# Designing a minibinder against a PLAT domain-containing protein

The surface covered by the binder was mostly β-strand, with arginines and aspartates set around an exposed hydrophobic patch. It belonged to a PLAT domain-containing protein from a Flavobacteriales bacterium. Binding was never measured; all structures and outcomes here were computed predictions.

Target sequence: MNNLLTATLILAYLFLATACTKEQPEGDHAADITFRTDSSFTWRNDTVPLSDTLHIGINVSKGSDDIRSFFVDVAYDNGPRLRQDSVHVDSDPFTFVKTVITRDQAGTETWWFSVREYDGDITQRALTLTAQ

Starting minibinder, 68 residues: QTEEILRILRYFRANPNFSGKESRIIYRKFKKNPEKFKEIMEKEKSPELQQEYQFFQSYYKEDLEEAQ

Predicted structure:
Amino acid sequence: MNNLLTATLILAYLFLATACTKEQPEGDHAADITFRTDSSFTWRNDTVPLSDTLHIGINVSKGSDDIRSFFVDVAYDNGPRLRQDSVHVDSDPFTFVKTVITRDQAGTETWWFSVREYDGDITQRALTLTAQ
Amino acid sequence: QTEEILRILRYFRANPNFSGKESRIIYRKFKKNPEKFKEIMEKEKSPELQQEYQFFQSYYKEDLEEAQ
Repeated sequence: MNNLLTATLILAYLFLATACTKEQPEGDHAADITFRTDSSFTWRNDTVPLSDTLHIGINVSKGSDDIRSFFVDVAYDNGPRLRQDSVHVDSDPFTFVKTVITRDQAGTETWWFSVREYDGDITQRALTLTAQ
Repeated sequence: QTEEILRILRYFRANPNFSGKESRIIYRKFKKNPEKFKEIMEKEKSPELQQEYQFFQSYYKEDLEEAQ
């Protein structure tokens, strides 16, 4: 009598425990980088004036692992990609505003925004501005 | 393998908008055998892949220094 009820409860408990531990989102989720789109921010590939001041607003939210570092790089035309900012991140969400002074000669500038999590994952977003 | 590593670097070069889930594979290979990456990239002639490798390494430079 009590043995059947006990076995049923044990099986139900094991099933519920398994279900609870599997409720997590499918796989690890990477950190997410989004650009602010309100009217004062640059947020997409675009044509821009020479020698203009622009602001790129970045929001970073952690994934399954904590954010460790945030990086900004730039390259002009086919030139080298150069590190502009290297930031140790100790917050979630992390926000950053990059002030960009566009180039003074016609051409392109590509901006990279990268986030590194403690487990080694890198999430990256890039914008290309055409100055003219 | 050499071809797999180069294929992954070409993918990231061509796809500048990528997630951590995609980059995890090459990170694990680099962490397991960074000397293999160095050997491969010393023979690689593509300037674009060399640049991609340099930036990949820069994400982990602090870790390598702290391990000493």

A binder loop and the start of helix 2 lay along the target strand from I122 to A126, while helix 4 faced target R68, R81, R83 and R116. Each design made substitutions in the current lead, the best binder so far, initially the starting sequence.

## Helix 4 and its surroundings

Design 1 combined R13A in helix 1 with F56I in helix 4. Neither original residue touched the target steadily. Predicted binding was roughly preserved, and the substitutions were not kept. The replacements made no steady contact either, which probably explained the small effect.

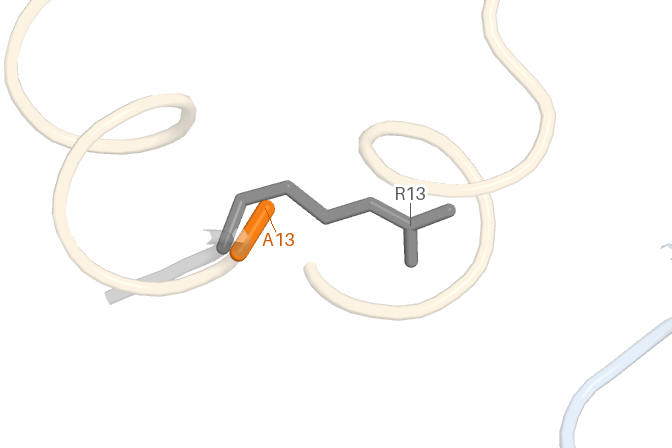
R13A is shown with the old side chain gray and the new one orange; target residues, blue in close-ups, were too distant to draw. Throughout, dashed lines are the polar contacts of just the one model drawn; the text counts only contacts that most of the models share.

Design 2 made F55L and Y60K in helix 4. F55 had rested on target R81, while Y60 lay against target R116, G120 and I122 and hydrogen-bonded to the G120 backbone. The variant was expected to bind far less tightly than the current lead. It could not be placed reliably on the target. Lost aromatic packing and a positive charge near R116 were plausible causes.

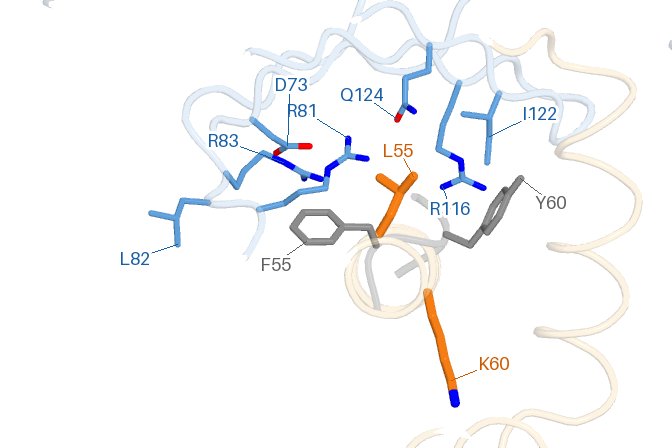
F55L and Y60K are shown with target residues including R81, R83, R116 and I122.

Design 3 joined R24E in helix 2 to Y59W and Y60T. R24 had formed a salt bridge with target D121. Y59 had touched target F71, S114 and I122 and hydrogen-bonded to R81 and S114, beside Y60's site around target G120. The prediction classed this variant as strongly affinity-lowering. No dependable binding mode emerged. Charge reversal, a bulkier ring at 59 and loss of the ring at 60 could each have contributed.

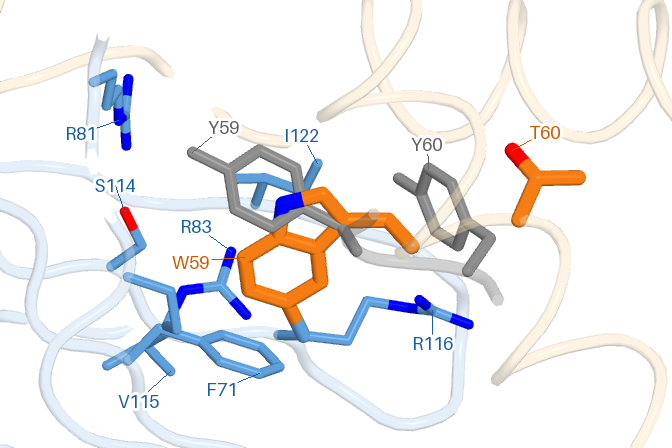
Y59W and Y60T are shown with target residues including F71, S114, R116 and I122.

Design 4 carried N17I, Y60Q and D63Y. Loop residue N17 had touched target R125 and hydrogen-bonded to the A126 backbone. Y60 had covered target I122, and D63 had paired with target R68 and R116. In the model, these substitutions made the binder far less sticky. Its position became uncertain. Every design replacing Y60 had fared badly, suggesting that the tyrosine mattered, although it was never changed alone.

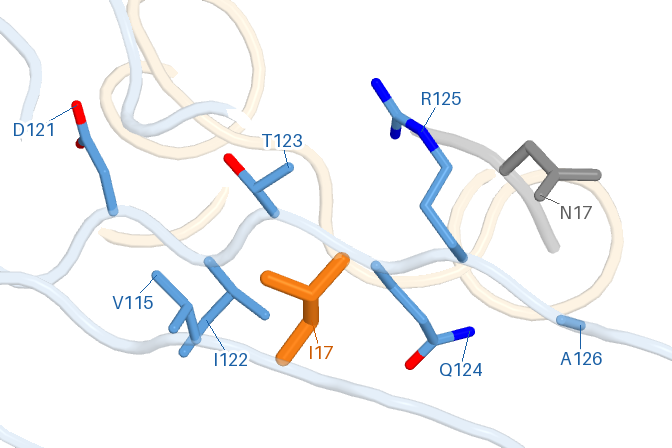
N17I is overlaid on the earlier pose, near target Q124, R125 and A126.

Design 5 introduced N17D, E62R and D63Y. N17 had met target R125 and A126, and both helix 4 acids had formed salt bridges with target R68. Against the current lead, this was a much weaker predicted binder. No reliable complex was found. Removing acids and adding an arginine probably suited this positive surface poorly.

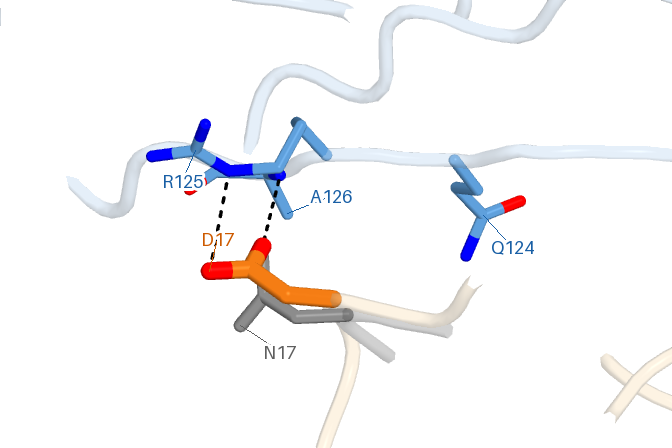
N17D is shown with target Q124, R125 and A126.

## Helix 2 and the arginine-rich face

Design 6 made S23A and R24E in helix 2. S23 had touched target I122 and hydrogen-bonded to its backbone, while R24 paired with target D121. Predicted binding went down. The binder's placement was unresolved, but alanine lacks serine's hydroxyl, and glutamate might have repelled D121.

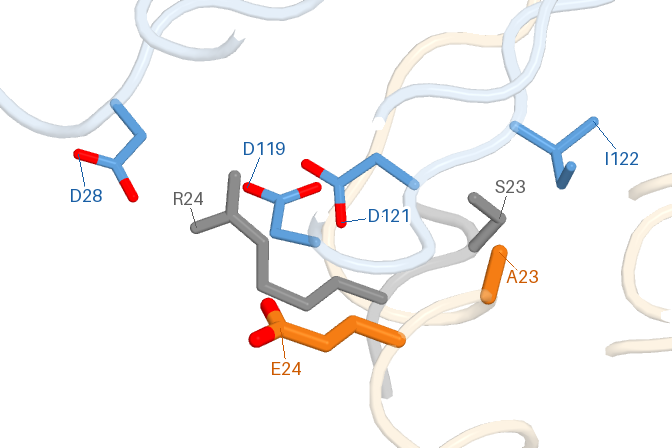
R24E and S23A are overlaid on the earlier pose, with target D28, D119, D121 and I122.

Design 7 used R24M and E62Y, replacing the partners of target D121 and R68, respectively. Modelled binding was diminished. No trustworthy contacts could be read. Neither neutral replacement could form a salt bridge, which offered a likely reason.

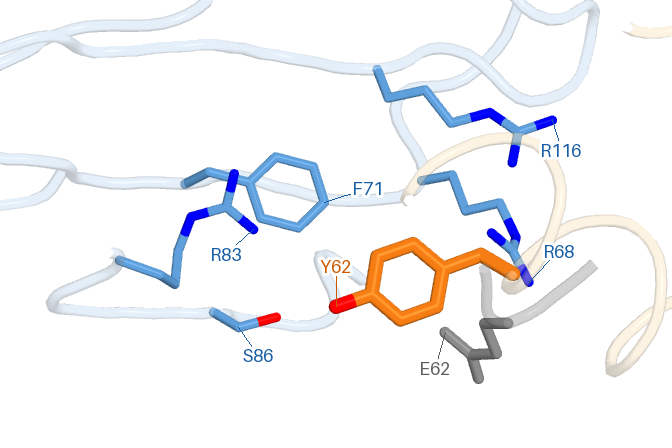
E62Y is overlaid on the earlier pose, near target R68, F71, R83 and R116.

Design 8 paired R24F with S58E. R24 had engaged target D121, and S58 in helix 4 had hydrogen-bonded to target R83. The variant was expected to bind less tightly than the current lead. Its docking was uncertain. Acidic, aliphatic and aromatic replacements of R24 had all accompanied losses, consistent with a need for positive charge, though none was tested alone.

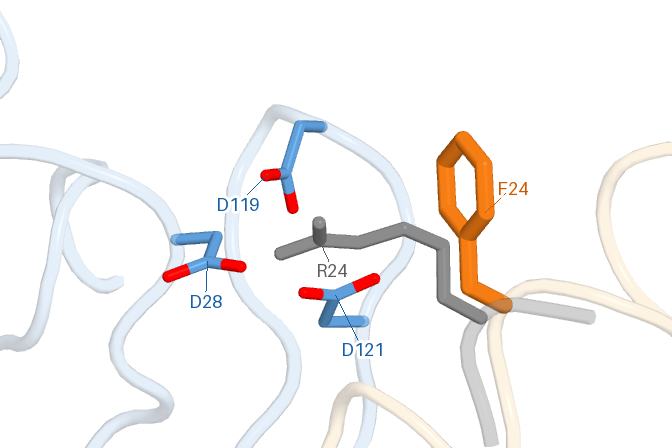
R24F is shown with target D28, D119 and D121.

Design 9 combined Y27D, S58E and E62Y. Y27 in helix 2 had lain against target D119 and G120, while S58 and E62 engaged target R83 and R68. It was computed to be strongly affinity-lowering. No convincing arrangement emerged. Trading a ring for an acid beside D119 may have compounded the changes in helix 4.

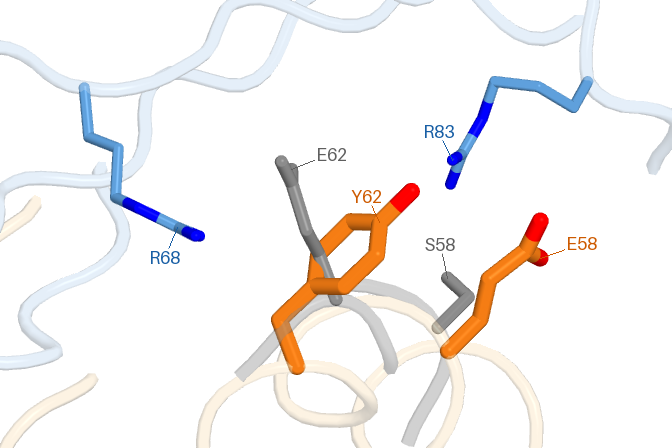
E62Y and S58E are overlaid on the earlier pose, with target R68 and R83.

## The periphery and the strand-pairing loop

Design 10 made K31V in helix 2 and Q54D and Q57L in helix 4. None of the original residues contacted the target steadily. In the model, the binder became far stickier, and this design became the current lead.

The replacements also lacked steady contacts. Elsewhere, binder F12 gained contact with target Q124 and binder R24 with target D119, while binder Y59 exchanged its hydrogen bond to target S114 for one to D73. An indirect effect on the helices was possible, but the contacts did not reveal which substitution helped, or why.

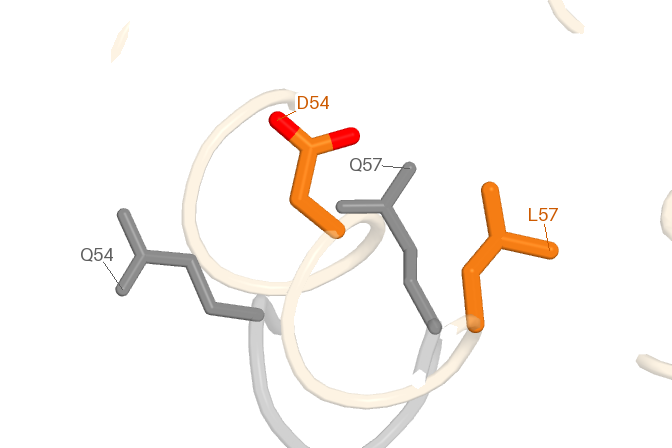
Q54D and Q57L are shown, with no target residue near enough to draw.

Design 11 added N15Y, F18Q and S58W to this new lead. The backbones of loop residues N15 and F18 had hydrogen-bonded to target Q124, the F18 ring had covered target I122 and Q124, and S58 had bonded to target R83. The result was a much weaker predicted binder. It had no reliable placement. Losing the ring over I122, or crowding from the larger residues, could have been responsible.

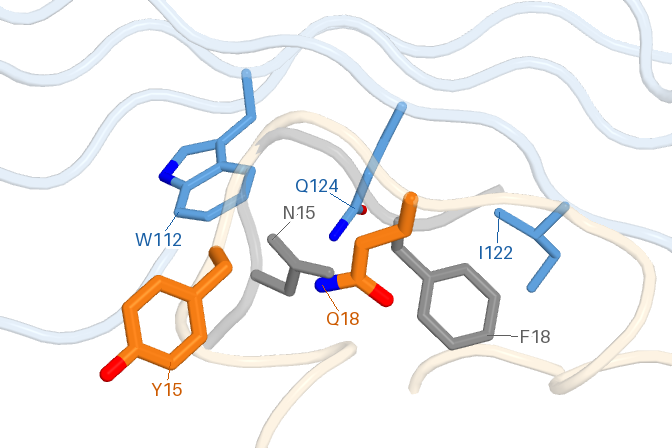
F18Q and N15Y are shown with target W112, I122 and Q124.

Design 12 tried F18Y with K21E. F18 had lain on target I122 and Q124, and K21 in helix 2 had touched target Q24 and D28. Predicted binding stayed about level, so the current lead stood. Y18 retained the ring contacts and backbone pairing and added a backbone hydrogen bond to target R125, while E21 only grazed target D121. Tyrosine appeared to fit, although opposing effects could have cancelled.

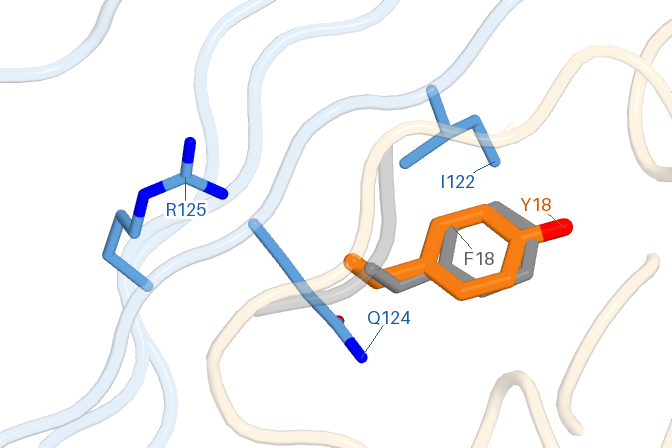
F18Y is shown with target I122, Q124 and R125.

Design 13 paired F18Y with Y59A. F18 had covered target I122 and Q124; Y59 had touched target F71, R83, S114 and I122 and hydrogen-bonded to D73 and R81. Predicted binding was enhanced, and both substitutions were carried forward in the current lead.

The binder shifted, with A59 making only a backbone hydrogen bond to target R116. Y18 kept its packing and gained hydrogen bonds to target Q124 through its side chain and R125 through its backbone. Binder P16 and N17 gained contacts along that strand as binder F12 left it. A smaller residue at 59 may have let the binder reseat, but Y59A was not tested alone.

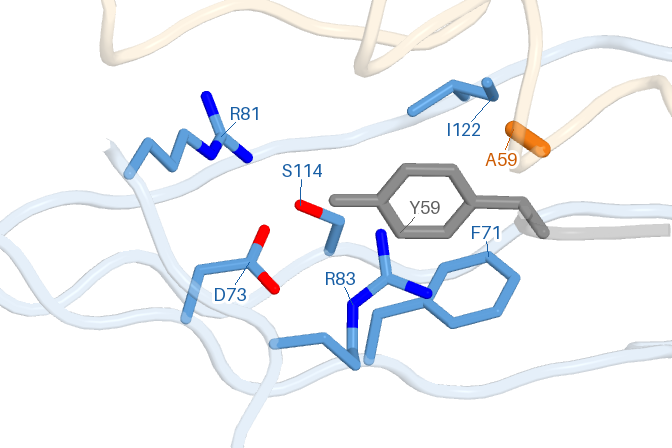
Y59A is shown with target F71, D73, R81, R83, S114 and I122.

## The target strand and its flanks

Design 14 made S23A and E44A. S23 had hydrogen-bonded to the backbone of target I122, whereas loop residue E44 had no steady contact. The variant was expected to bind far less tightly than the current lead. A23 touched I122 without that bond, and binder Y18 and P16 lost side-chain contacts with target Q124 and A126, respectively. The missing hydroxyl was a plausible cause, but E44A could not be excluded.

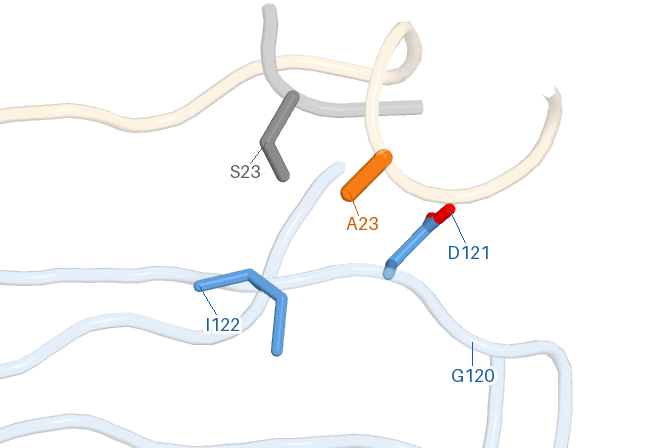
S23A is shown with target G120, D121 and I122.

Design 15 combined K21E, S23A and I40L. K21 had touched target D28 and hydrogen-bonded to its backbone, S23 had bonded to target I122, and I40 in helix 3 had no steady contact. The prediction marked it as strongly affinity-lowering. The binder moved: E21 only brushed target D121, A23 rested on I122, and binder R24 lost its salt bridge to target D28. An acid near D28 and the absent hydroxyl may both have hurt.

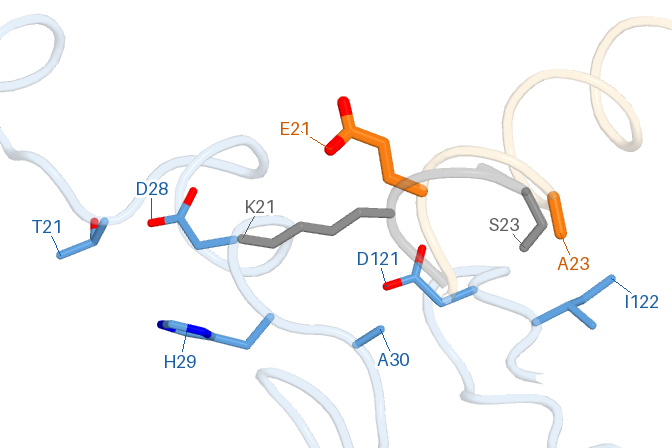
K21E and S23A are shown with target residues including D28, D121 and I122.

Design 16 joined E22L in helix 2 to E44A. Neither glutamate had touched the target steadily. The modelled binder became far less sticky. Neither replacement made steady contact, yet binder Y18 and P16 lost the same contacts as in design 14. The shared E44A might have acted indirectly, but the contacts did not establish a cause.

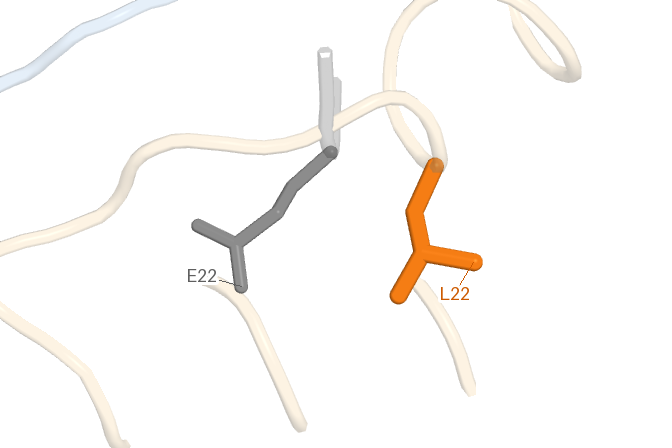
E22L is shown with the old binder overlaid on the new pose and no target residue near enough to draw.

Design 17 introduced P16K, A59P and E62R. P16 had touched target A126 and made a backbone hydrogen bond to Q124, A59 had bonded to target R116, and E62 had paired with target R68. Against the current lead, it was a much weaker predicted binder.

The binder shifted. K16 reached target W112, A126 and T128, P59 met target F71 and I122, and R62 had no steady partner. Binder G20 lost its backbone pairing with target I122. Proline may have distorted helix 4, and R68 may have repelled the new arginine.

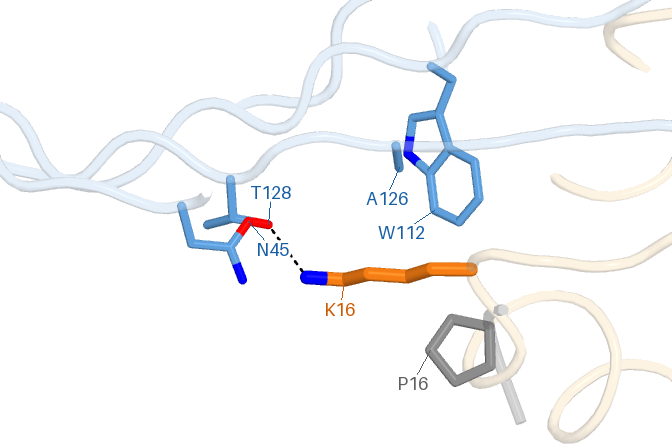
P16K is shown with the old binder overlaid on the new pose, near target N45, W112, A126 and T128.

## The whole interface

Design 13 was the best overall, with predicted binding far better than at the start. It carried F18Y, K31V, Q54D, Q57L and Y59A.

Final sequence: QTEEILRILRYFRANPNYSGKESRIIYRKFVKNPEKFKEIMEKEKSPELQQEYDFFLSAYKEDLEEAQ

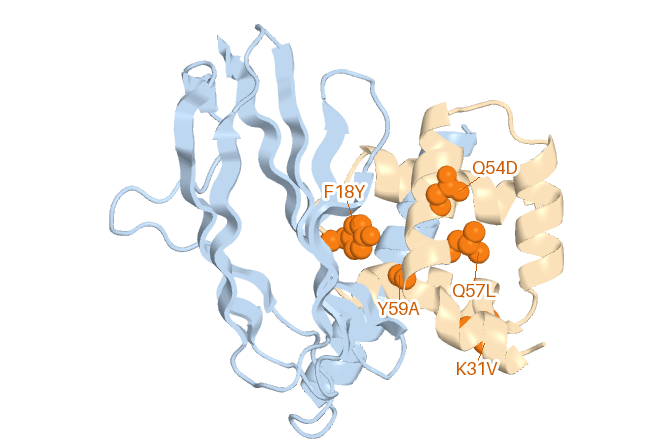
The final complex is shown with the target pale blue, the binder pale orange and side chains differing from the start as orange spheres.

The predictions favored a binder whose backbone paired with the target strand at binder positions 18 and 20, with aromatic side chains at 18, 55 and 60 gathered around target I122. Phenylalanine or tyrosine served at 18, and alanine suited 59 alongside Y18. Binder S23 and Y60 offered hydroxyls to the target backbone, S58 bonded to target R83, and Y27 covered target D119 and G120.

They also favored matched charges: binder K21 and R24 toward the acidic region of target D28 and D121, and binder E62 and D63 toward target R68 and R116. Although substitutions always came in groups, the predictions argued against removing or reversing those charges, putting nonaromatic residues at 18 or 60, or placing proline in helix 4. Away from the contacts, they favored keeping binder V31, D54 and L57 together and leaving E22 and E44 in place.